Interviewer: The target is a DUF1311 domain-containing protein from Rhodobacterales: MKGLWAVLLLIVPMPAVAQEWDCTDFAALPQQGINACLAEEYARVDAELNAVYQSVLADAQGAMPDLIRTAQRAWIPFRDAACEAEAEFMRGAPAEAALRLSCLIRLTETRTDELGYLDHGE

The starting nanobody is: EVQLVESGGGLVQPGGSLRLSCAASGSIFSYLNMAWYRQAPGKGRELVAGITTGGSTNYADSVKGRFTISRDNAKNTLYLQMNSLRPEDTAVYYCAFSYLPPSYESLYAYWGQGTLVTVSS

Folding the sequences together gives this model.
Amino acid sequence: MKGLWAVLLLIVPMPAVAQEWDCTDFAALPQQGINACLAEEYARVDAELNAVYQSVLADAQGAMPDLIRTAQRAWIPFRDAACEAEAEFMRGAPAEAALRLSCLIRLTETRTDELGYLDHGE
Amino acid sequence: EVQLVESGGGLVQPGGSLRLSCAASGSIFSYLNMAWYRQAPGKGRELVAGITTGGSTNYADSVKGRFTISRDNAKNTLYLQMNSLRPEDTAVYYCAFSYLPPSYESLYAYWGQGTLVTVSS
Repeated sequence: MKGLWAVLLLIVPMPAVAQEWDCTDFAALPQQGINACLAEEYARVDAELNAVYQSVLADAQGAMPDLIRTAQRAWIPFRDAACEAEAEFMRGAPAEAALRLSCLIRLTETRTDELGYLDHGE
Repeated sequence: EVQLVESGGGLVQPGGSLRLSCAASGSIFSYLNMAWYRQAPGKGRELVAGITTGGSTNYADSVKGRFTISRDNAKNTLYLQMNSLRPEDTAVYYCAFSYLPPSYESLYAYWGQGTLVTVSS
């Protein structure tokens, strides 16, 4: 009796989105769905920030590129620390991730607008 | 679990006032954007007023100057002060809470069951 089975150890990477949730109706979603839809939206607003940041850098002259890079490098750890503090109010609950993502979306949209002030068509 | 319970509805004459309350269970209250919606008989649900976590407010044009939204984070309670009430304000009023800023209209994660306001002679 050959009982030797090849055990395939599947290393499944953590999927960014495991299911297709209907993100047009949050009230119909379980918390996992709310968290997934917020993560999707954060990815979108983060991509927009990065696009604006690169555009502003490309247009900047003189000392401005280094000043903008320095400000952004300081902003990233501030964003992460601020959003960790907001998420702490729901530590250990499924809504912890939703609060962190809500904060990340808000701060990232604000930062995108602030960077836009530096790009007056120069 | 977040649960929202509206209260303060009732029958009132035109020109009267009511104050609606929305009591929230759970500690998440202070960190959400909030709104009042209403649904008149045979009509769709419409935004009445909203308030952000930062305290910024917005109002439907039909209620500006008559209604005031406010929040008390210490009591986990959202309020709607309704003055100079009109028959067209007759509706079921709902509170709603969202993780998203107001620019993401209608993406509210938590809704109350509603409280009826009737404005009639």

Where do they meet?

Designer: On a mostly helical target surface, with hydrophobic Phe26, Ile34, Leu38, Phe89, Met90, Leu99 and Ile105 alongside acidic Glu41 and Glu86. The nanobody uses its CDR1 and CDR3 loops. Numbering is sequential along each chain, not an antibody scheme. Every structure and binding effect here is computed rather than measured.

Interviewer: What does p.Tyr99Leu/p.Ala109Met do?

Designer: In CDR3, Tyr99 packs against target Ile34, Leu38, Ala98 and Leu99, and its backbone hydrogen-bonds to target Ser102. Nanobody Ala109 grazes target Phe26, Ala27 and Ile34. Computed binding goes down sharply, with no reliable pose. Lost ring packing or crowding by methionine could be responsible.

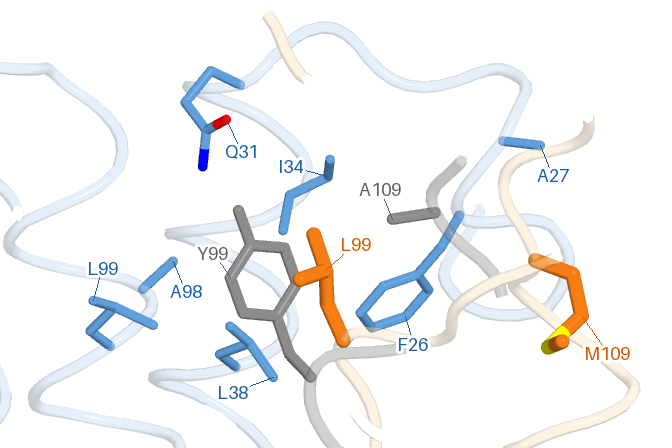
Replacements p.Tyr99Leu/p.Ala109Met overlaid on the earlier pose near target Phe26, Ile34 and Leu99, with old side chains gray, new ones orange and target residues blue. Each close-up shows one of several predicted models, with close polar atoms joined by dashes; the description keeps to bonds found in a majority of the models.

Interviewer: And p.Tyr104Phe/p.Leu107Ile?

Designer: Both are in CDR3. Tyr104 hydrogen-bonds to target Glu41 and Glu109, while Leu107 rests on target Thr24 and Phe26. The mutant scores far below the current lead, and its placement is uncertain. Phenylalanine lacks the hydroxyl for those bonds, but isoleucine may also contribute.

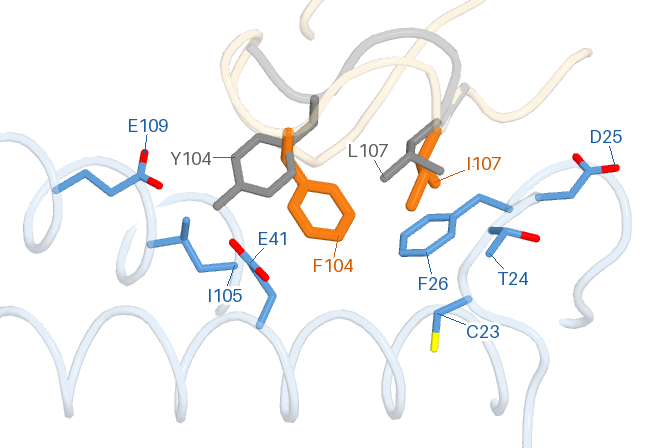
Replacements p.Tyr104Phe/p.Leu107Ile near target Phe26, Glu41 and Glu109.

Interviewer: What about p.Ile28Phe/p.Leu100Arg?

Designer: CDR1's Ile28 lies against target Met90 and Leu99, and CDR3's Leu100 against target Phe26, Leu38 and Ile105. The pair is expected to reduce affinity greatly. No dependable pose emerges, but either extra bulk or a charge could disturb these hydrophobic patches.

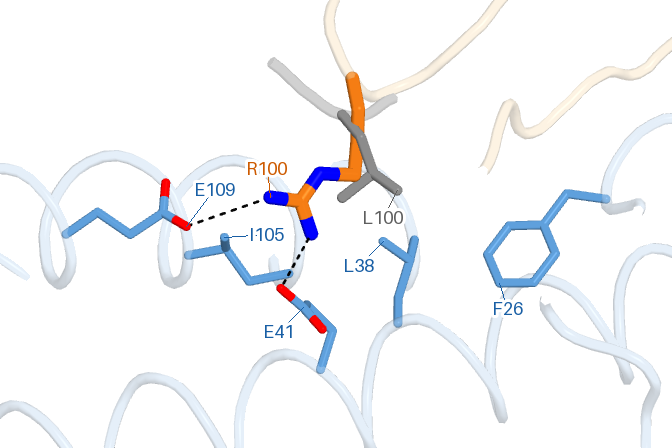
Replacement p.Leu100Arg near target Phe26, Leu38 and Ile105.

Interviewer: How does p.Tyr99Thr/p.Leu100Met fare?

Designer: These nanobody neighbors both touch target Leu38. Replacing them is predicted to be strongly deleterious and leaves the pose unresolved. Threonine probably covers too little surface, though methionine's share is unknown.

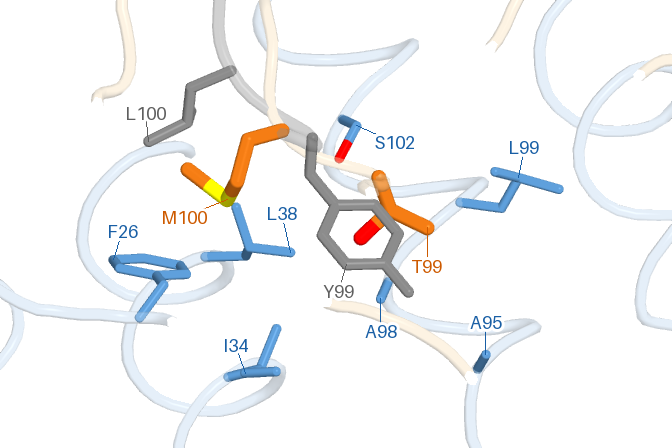
Replacements p.Tyr99Thr/p.Leu100Met near target Phe26, Leu38 and Leu99.

Interviewer: And p.Tyr99Phe alone?

Designer: This keeps the ring that meets target Ile34 and Leu99, removing only the hydroxyl. Computed binding falls steeply, without a trustworthy pose. Tyrosine's contacts don't explain that, since its hydrogen bond to target Ser102 uses the backbone.

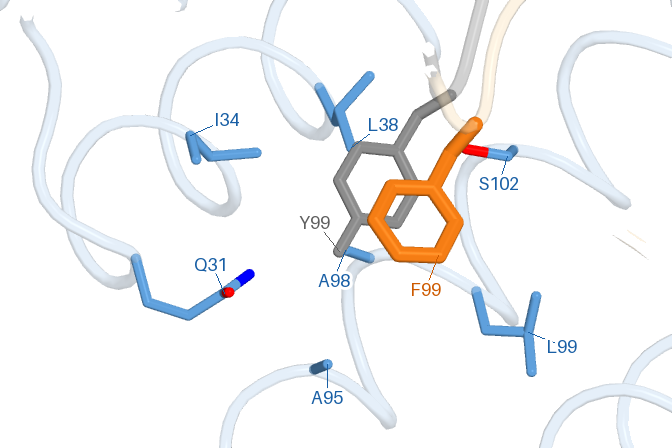
Replacement p.Tyr99Phe near target Ile34, Leu38, Leu99 and Ser102.

Interviewer: What happens with p.Ala109Val?

Designer: The nanobody's alanine only brushes target Phe26, Ala27 and Ile34. Valine scores far below it and cannot be placed with confidence. There may be little room here, which would also fit the methionine mutant.

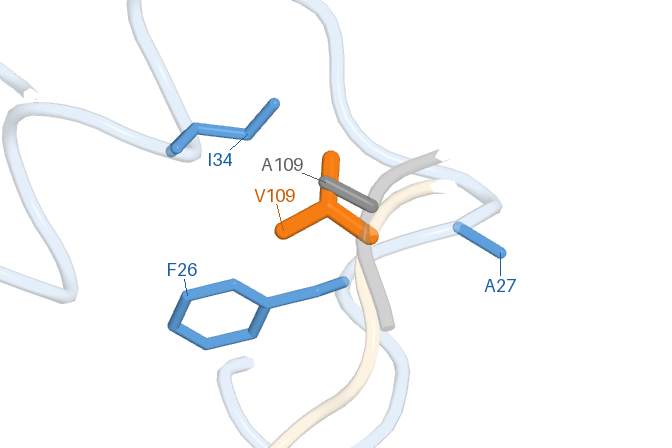
Replacement p.Ala109Val near target Phe26, Ala27 and Ile34.

Interviewer: And p.Tyr99Asp?

Designer: Nanobody Tyr99 covers hydrophobic target residues, including Leu38 and Leu99. Aspartate is expected to reduce affinity severely. The pose is uncertain, but a short, charged side chain is probably a poor match for that surface.

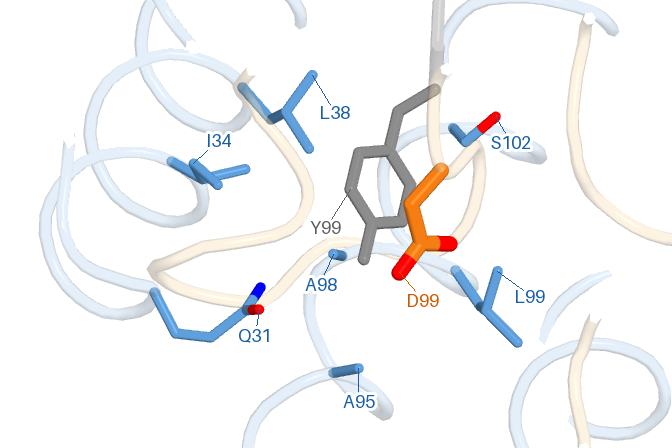
Replacement p.Tyr99Asp overlaid on the earlier pose near target Ile34, Leu38 and Leu99.

Interviewer: What about combining p.Tyr99Leu/p.Leu107Ile?

Designer: That alters the ring against target Leu99 and the leucine against target Thr24 and Phe26. Computed binding drops a long way, with no settled pose. Both positions stay hydrophobic, so that property alone seems insufficient.

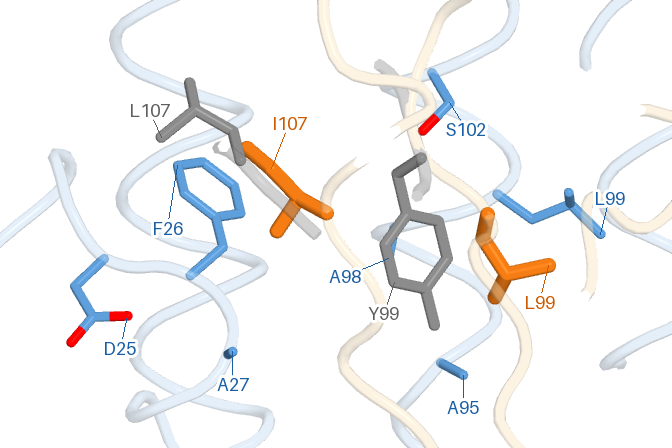
Replacements p.Tyr99Leu/p.Leu107Ile near target Phe26, Ala98 and Leu99.

Interviewer: And p.Leu107Ile by itself?

Designer: Leucine's partners are target Thr24 and Phe26. Its isomer is predicted to be deleterious, though less so than either pair containing it. The pose remains doubtful; branching nearer the backbone may not suit this loop position.

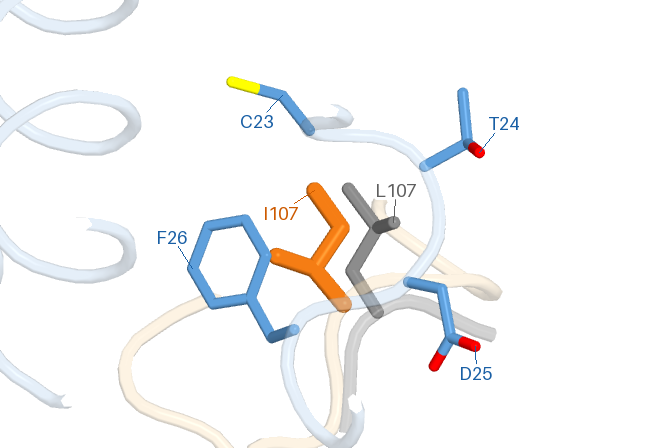
Replacement p.Leu107Ile near target Thr24 and Phe26.

Interviewer: How about p.Leu32Ala/p.Tyr99His?

Designer: CDR1's Leu32 just reaches target Leu99, which nanobody Tyr99 packs against. The mutant scores far below the current lead and has no convincing pose. Histidine may be another inadequate substitute for tyrosine, but alanine's effect isn't isolated.

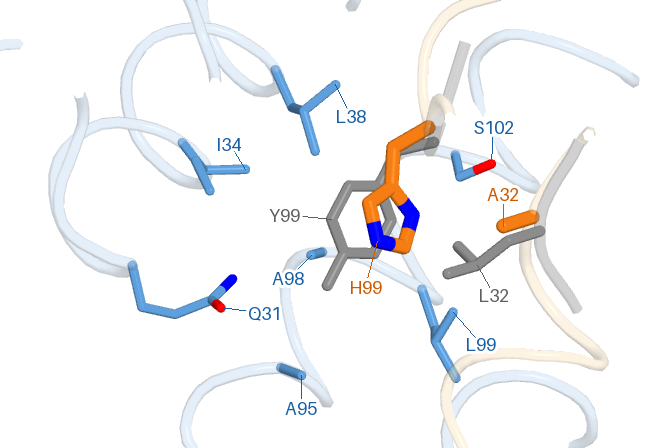
Replacements p.Leu32Ala/p.Tyr99His overlaid on the earlier pose near target Leu38, Ala98 and Leu99.

Interviewer: And p.Leu100Val/p.Tyr110Asn?

Designer: In CDR3, Leu100 contacts target Phe26, Leu38 and Ile105, while Tyr110 skims target Gln31. Shrinking both is expected to reduce affinity greatly. Without a reliable pose, lost packing at either position is only a guess.

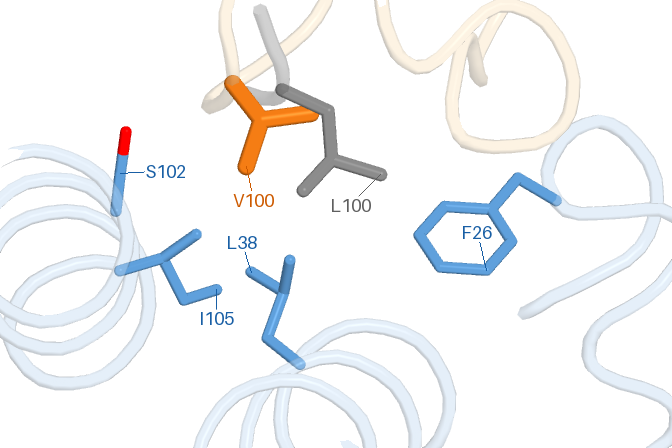
Replacement p.Leu100Val near target Phe26, Leu38 and Ile105.

Interviewer: What does p.Tyr110Ser do?

Designer: This nanobody tyrosine has only that light touch on target Gln31. Computed binding goes down, and the placement is uncertain. So faint a contact hardly explains it; the ring might support the loop.

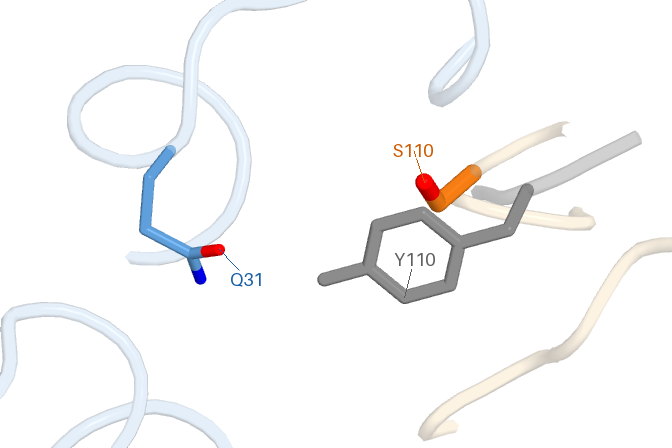
Replacement p.Tyr110Ser near target Gln31.

Interviewer: What about p.Tyr31Ile/p.Leu107Tyr?

Designer: CDR1's Tyr31 packs against target Phe89 and Leu99, and CDR3's Leu107 against target Thr24 and Phe26. The combination is predicted to be highly deleterious, with no firm pose. Losing one ring or accommodating the other could be the cause.

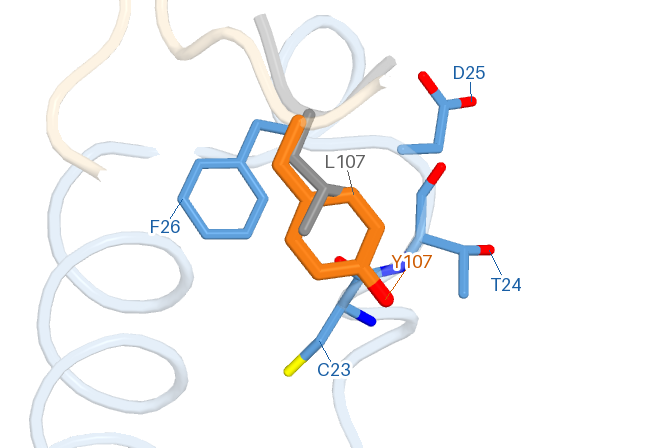
Replacement p.Leu107Tyr near target Thr24 and Phe26.

Interviewer: And p.Tyr104Thr/p.Leu107Arg?

Designer: These remove the tyrosine's hydrogen bonds to target Glu41 and Glu109 and the leucine lying on target Thr24 and Phe26. Computed binding goes up, making this the current lead. Nanobody Thr104 has no steady target contact, but Arg107 forms a salt bridge with target Glu41. Nanobody Tyr31 also gains packing on target Glu86. Arginine plausibly takes over as Glu41's partner, which isoleucine could not do, with threonine perhaps making room. Neither replacement can be credited separately.

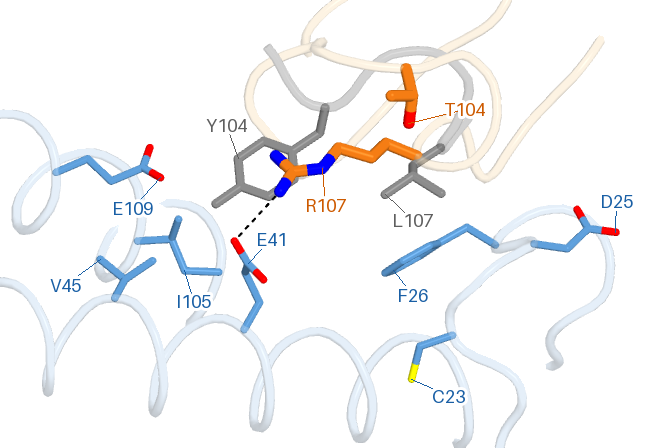
Replacements p.Tyr104Thr/p.Leu107Arg near target Phe26, Glu41 and Glu109.

Interviewer: On that background, what does p.Ile28Glu do?

Designer: Nanobody Ile28 sits against target Met90 and Leu99. Glutamate scores far below it and gives no dependable pose. Putting a charge against those nonpolar side chains is probably costly.

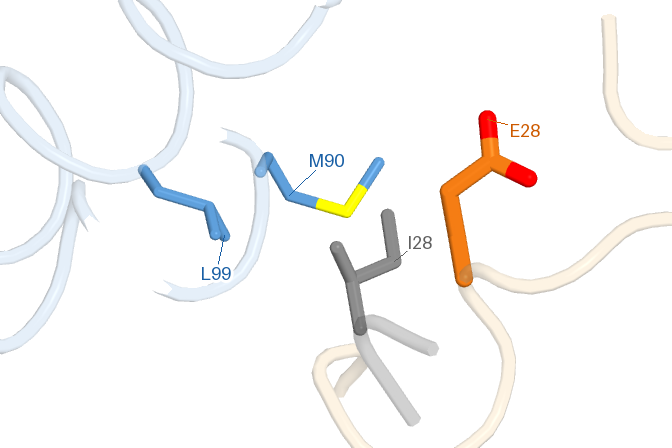
Replacement p.Ile28Glu near target Met90 and Leu99.

Interviewer: And p.Tyr31Phe?

Designer: In the current lead, nanobody Tyr31 contacts target Glu86 and Phe89. The replacement is expected to enhance affinity and is carried forward. Phenylalanine keeps both contacts and regains target Leu99. Dropping the hydroxyl may let the ring settle against this largely hydrophobic patch, whereas the earlier isoleucine mutant had no ring here.

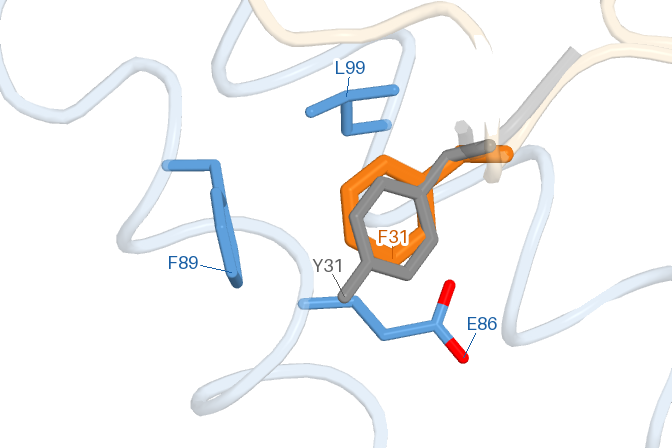
Replacement p.Tyr31Phe near target Glu86, Phe89 and Leu99.

Interviewer: How does p.Pro101Ser/p.Pro102Thr fare?

Designer: In CDR3, Pro101 grazes target Ile105 and Glu109, and Pro102 has no persistent contact. The pair is predicted to be beneficial, so it joins the current lead. Neither new residue touches the target steadily. Elsewhere in the nanobody, Arg107 gains packing on target Phe26 and Tyr110 on target Ile34, while Leu100 loses target Phe26 and Ser106 loses its packing on target Thr24. Proline restricts the backbone, so removing these two may let the loop reseat.

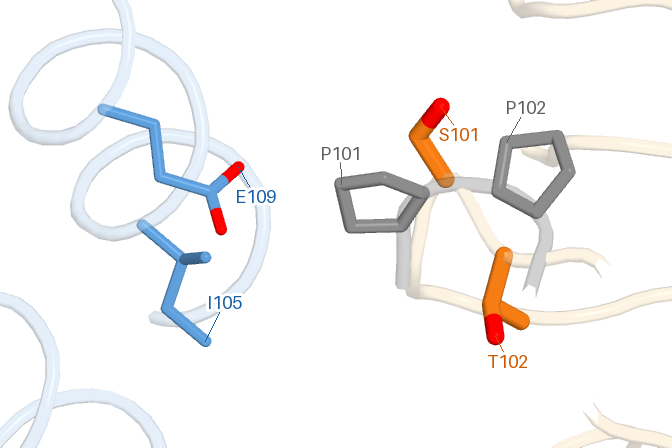
Replacements p.Pro101Ser/p.Pro102Thr near target Ile105 and Glu109.

Interviewer: Which design is best overall?

Designer: The one carrying p.Tyr31Phe/p.Pro101Ser/p.Pro102Thr/p.Tyr104Thr/p.Leu107Arg. It scores far above the start, with a confidently predicted interface. Its sequence is: EVQLVESGGGLVQPGGSLRLSCAASGSIFSFLNMAWYRQAPGKGRELVAGITTGGSTNYADSVKGRFTISRDNAKNTLYLQMNSLRPEDTAVYYCAFSYLSTSTESRYAYWGQGTLVTVSS

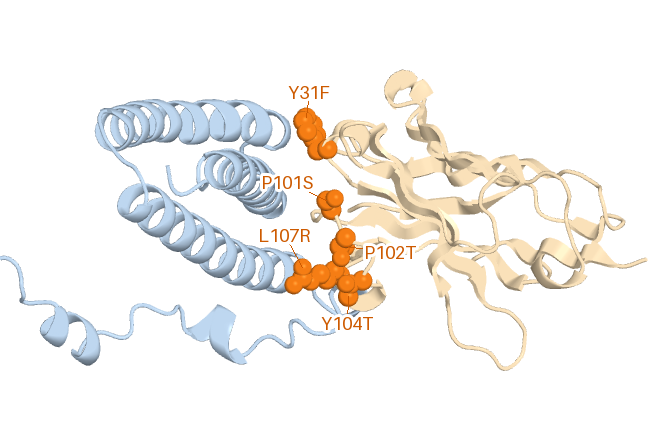
The whole final complex, with the target pale blue, the nanobody pale orange and side chains differing from the start as orange spheres.

Interviewer: So what does this target want from a binder?

Designer: The predictions favor hydrophobic packing with a charged partner beside it. In CDR1, that means Ile28 against target Met90 and Leu99, and Phe31 against target Glu86, Phe89 and Leu99. In CDR3, they favor tyrosine specifically at 99, covering target Ile34, Leu38, Ala98 and Leu99, with its backbone bonded to target Ser102. Nanobody Leu100 meets target Leu38 and Ile105, though it was never replaced alone.

Nanobody Arg107, introduced with Thr104, pairs with target Glu41 despite the like charge of target Arg44 nearby. The nanobody's Ser106 makes a backbone hydrogen bond with target Phe26, its small Ala109 fits against target Phe26 and Ile34, and its Tyr110 hydrogen-bonds to target Gln31. Serine and threonine together are preferred to the prolines at nanobody positions 101 and 102.

The predictions argue against acidic side chains at nanobody positions 28 and 99, extra bulk at 109 and a small residue at 110. Even conservative replacements, such as phenylalanine at 99 or isoleucine at 107, lower computed binding.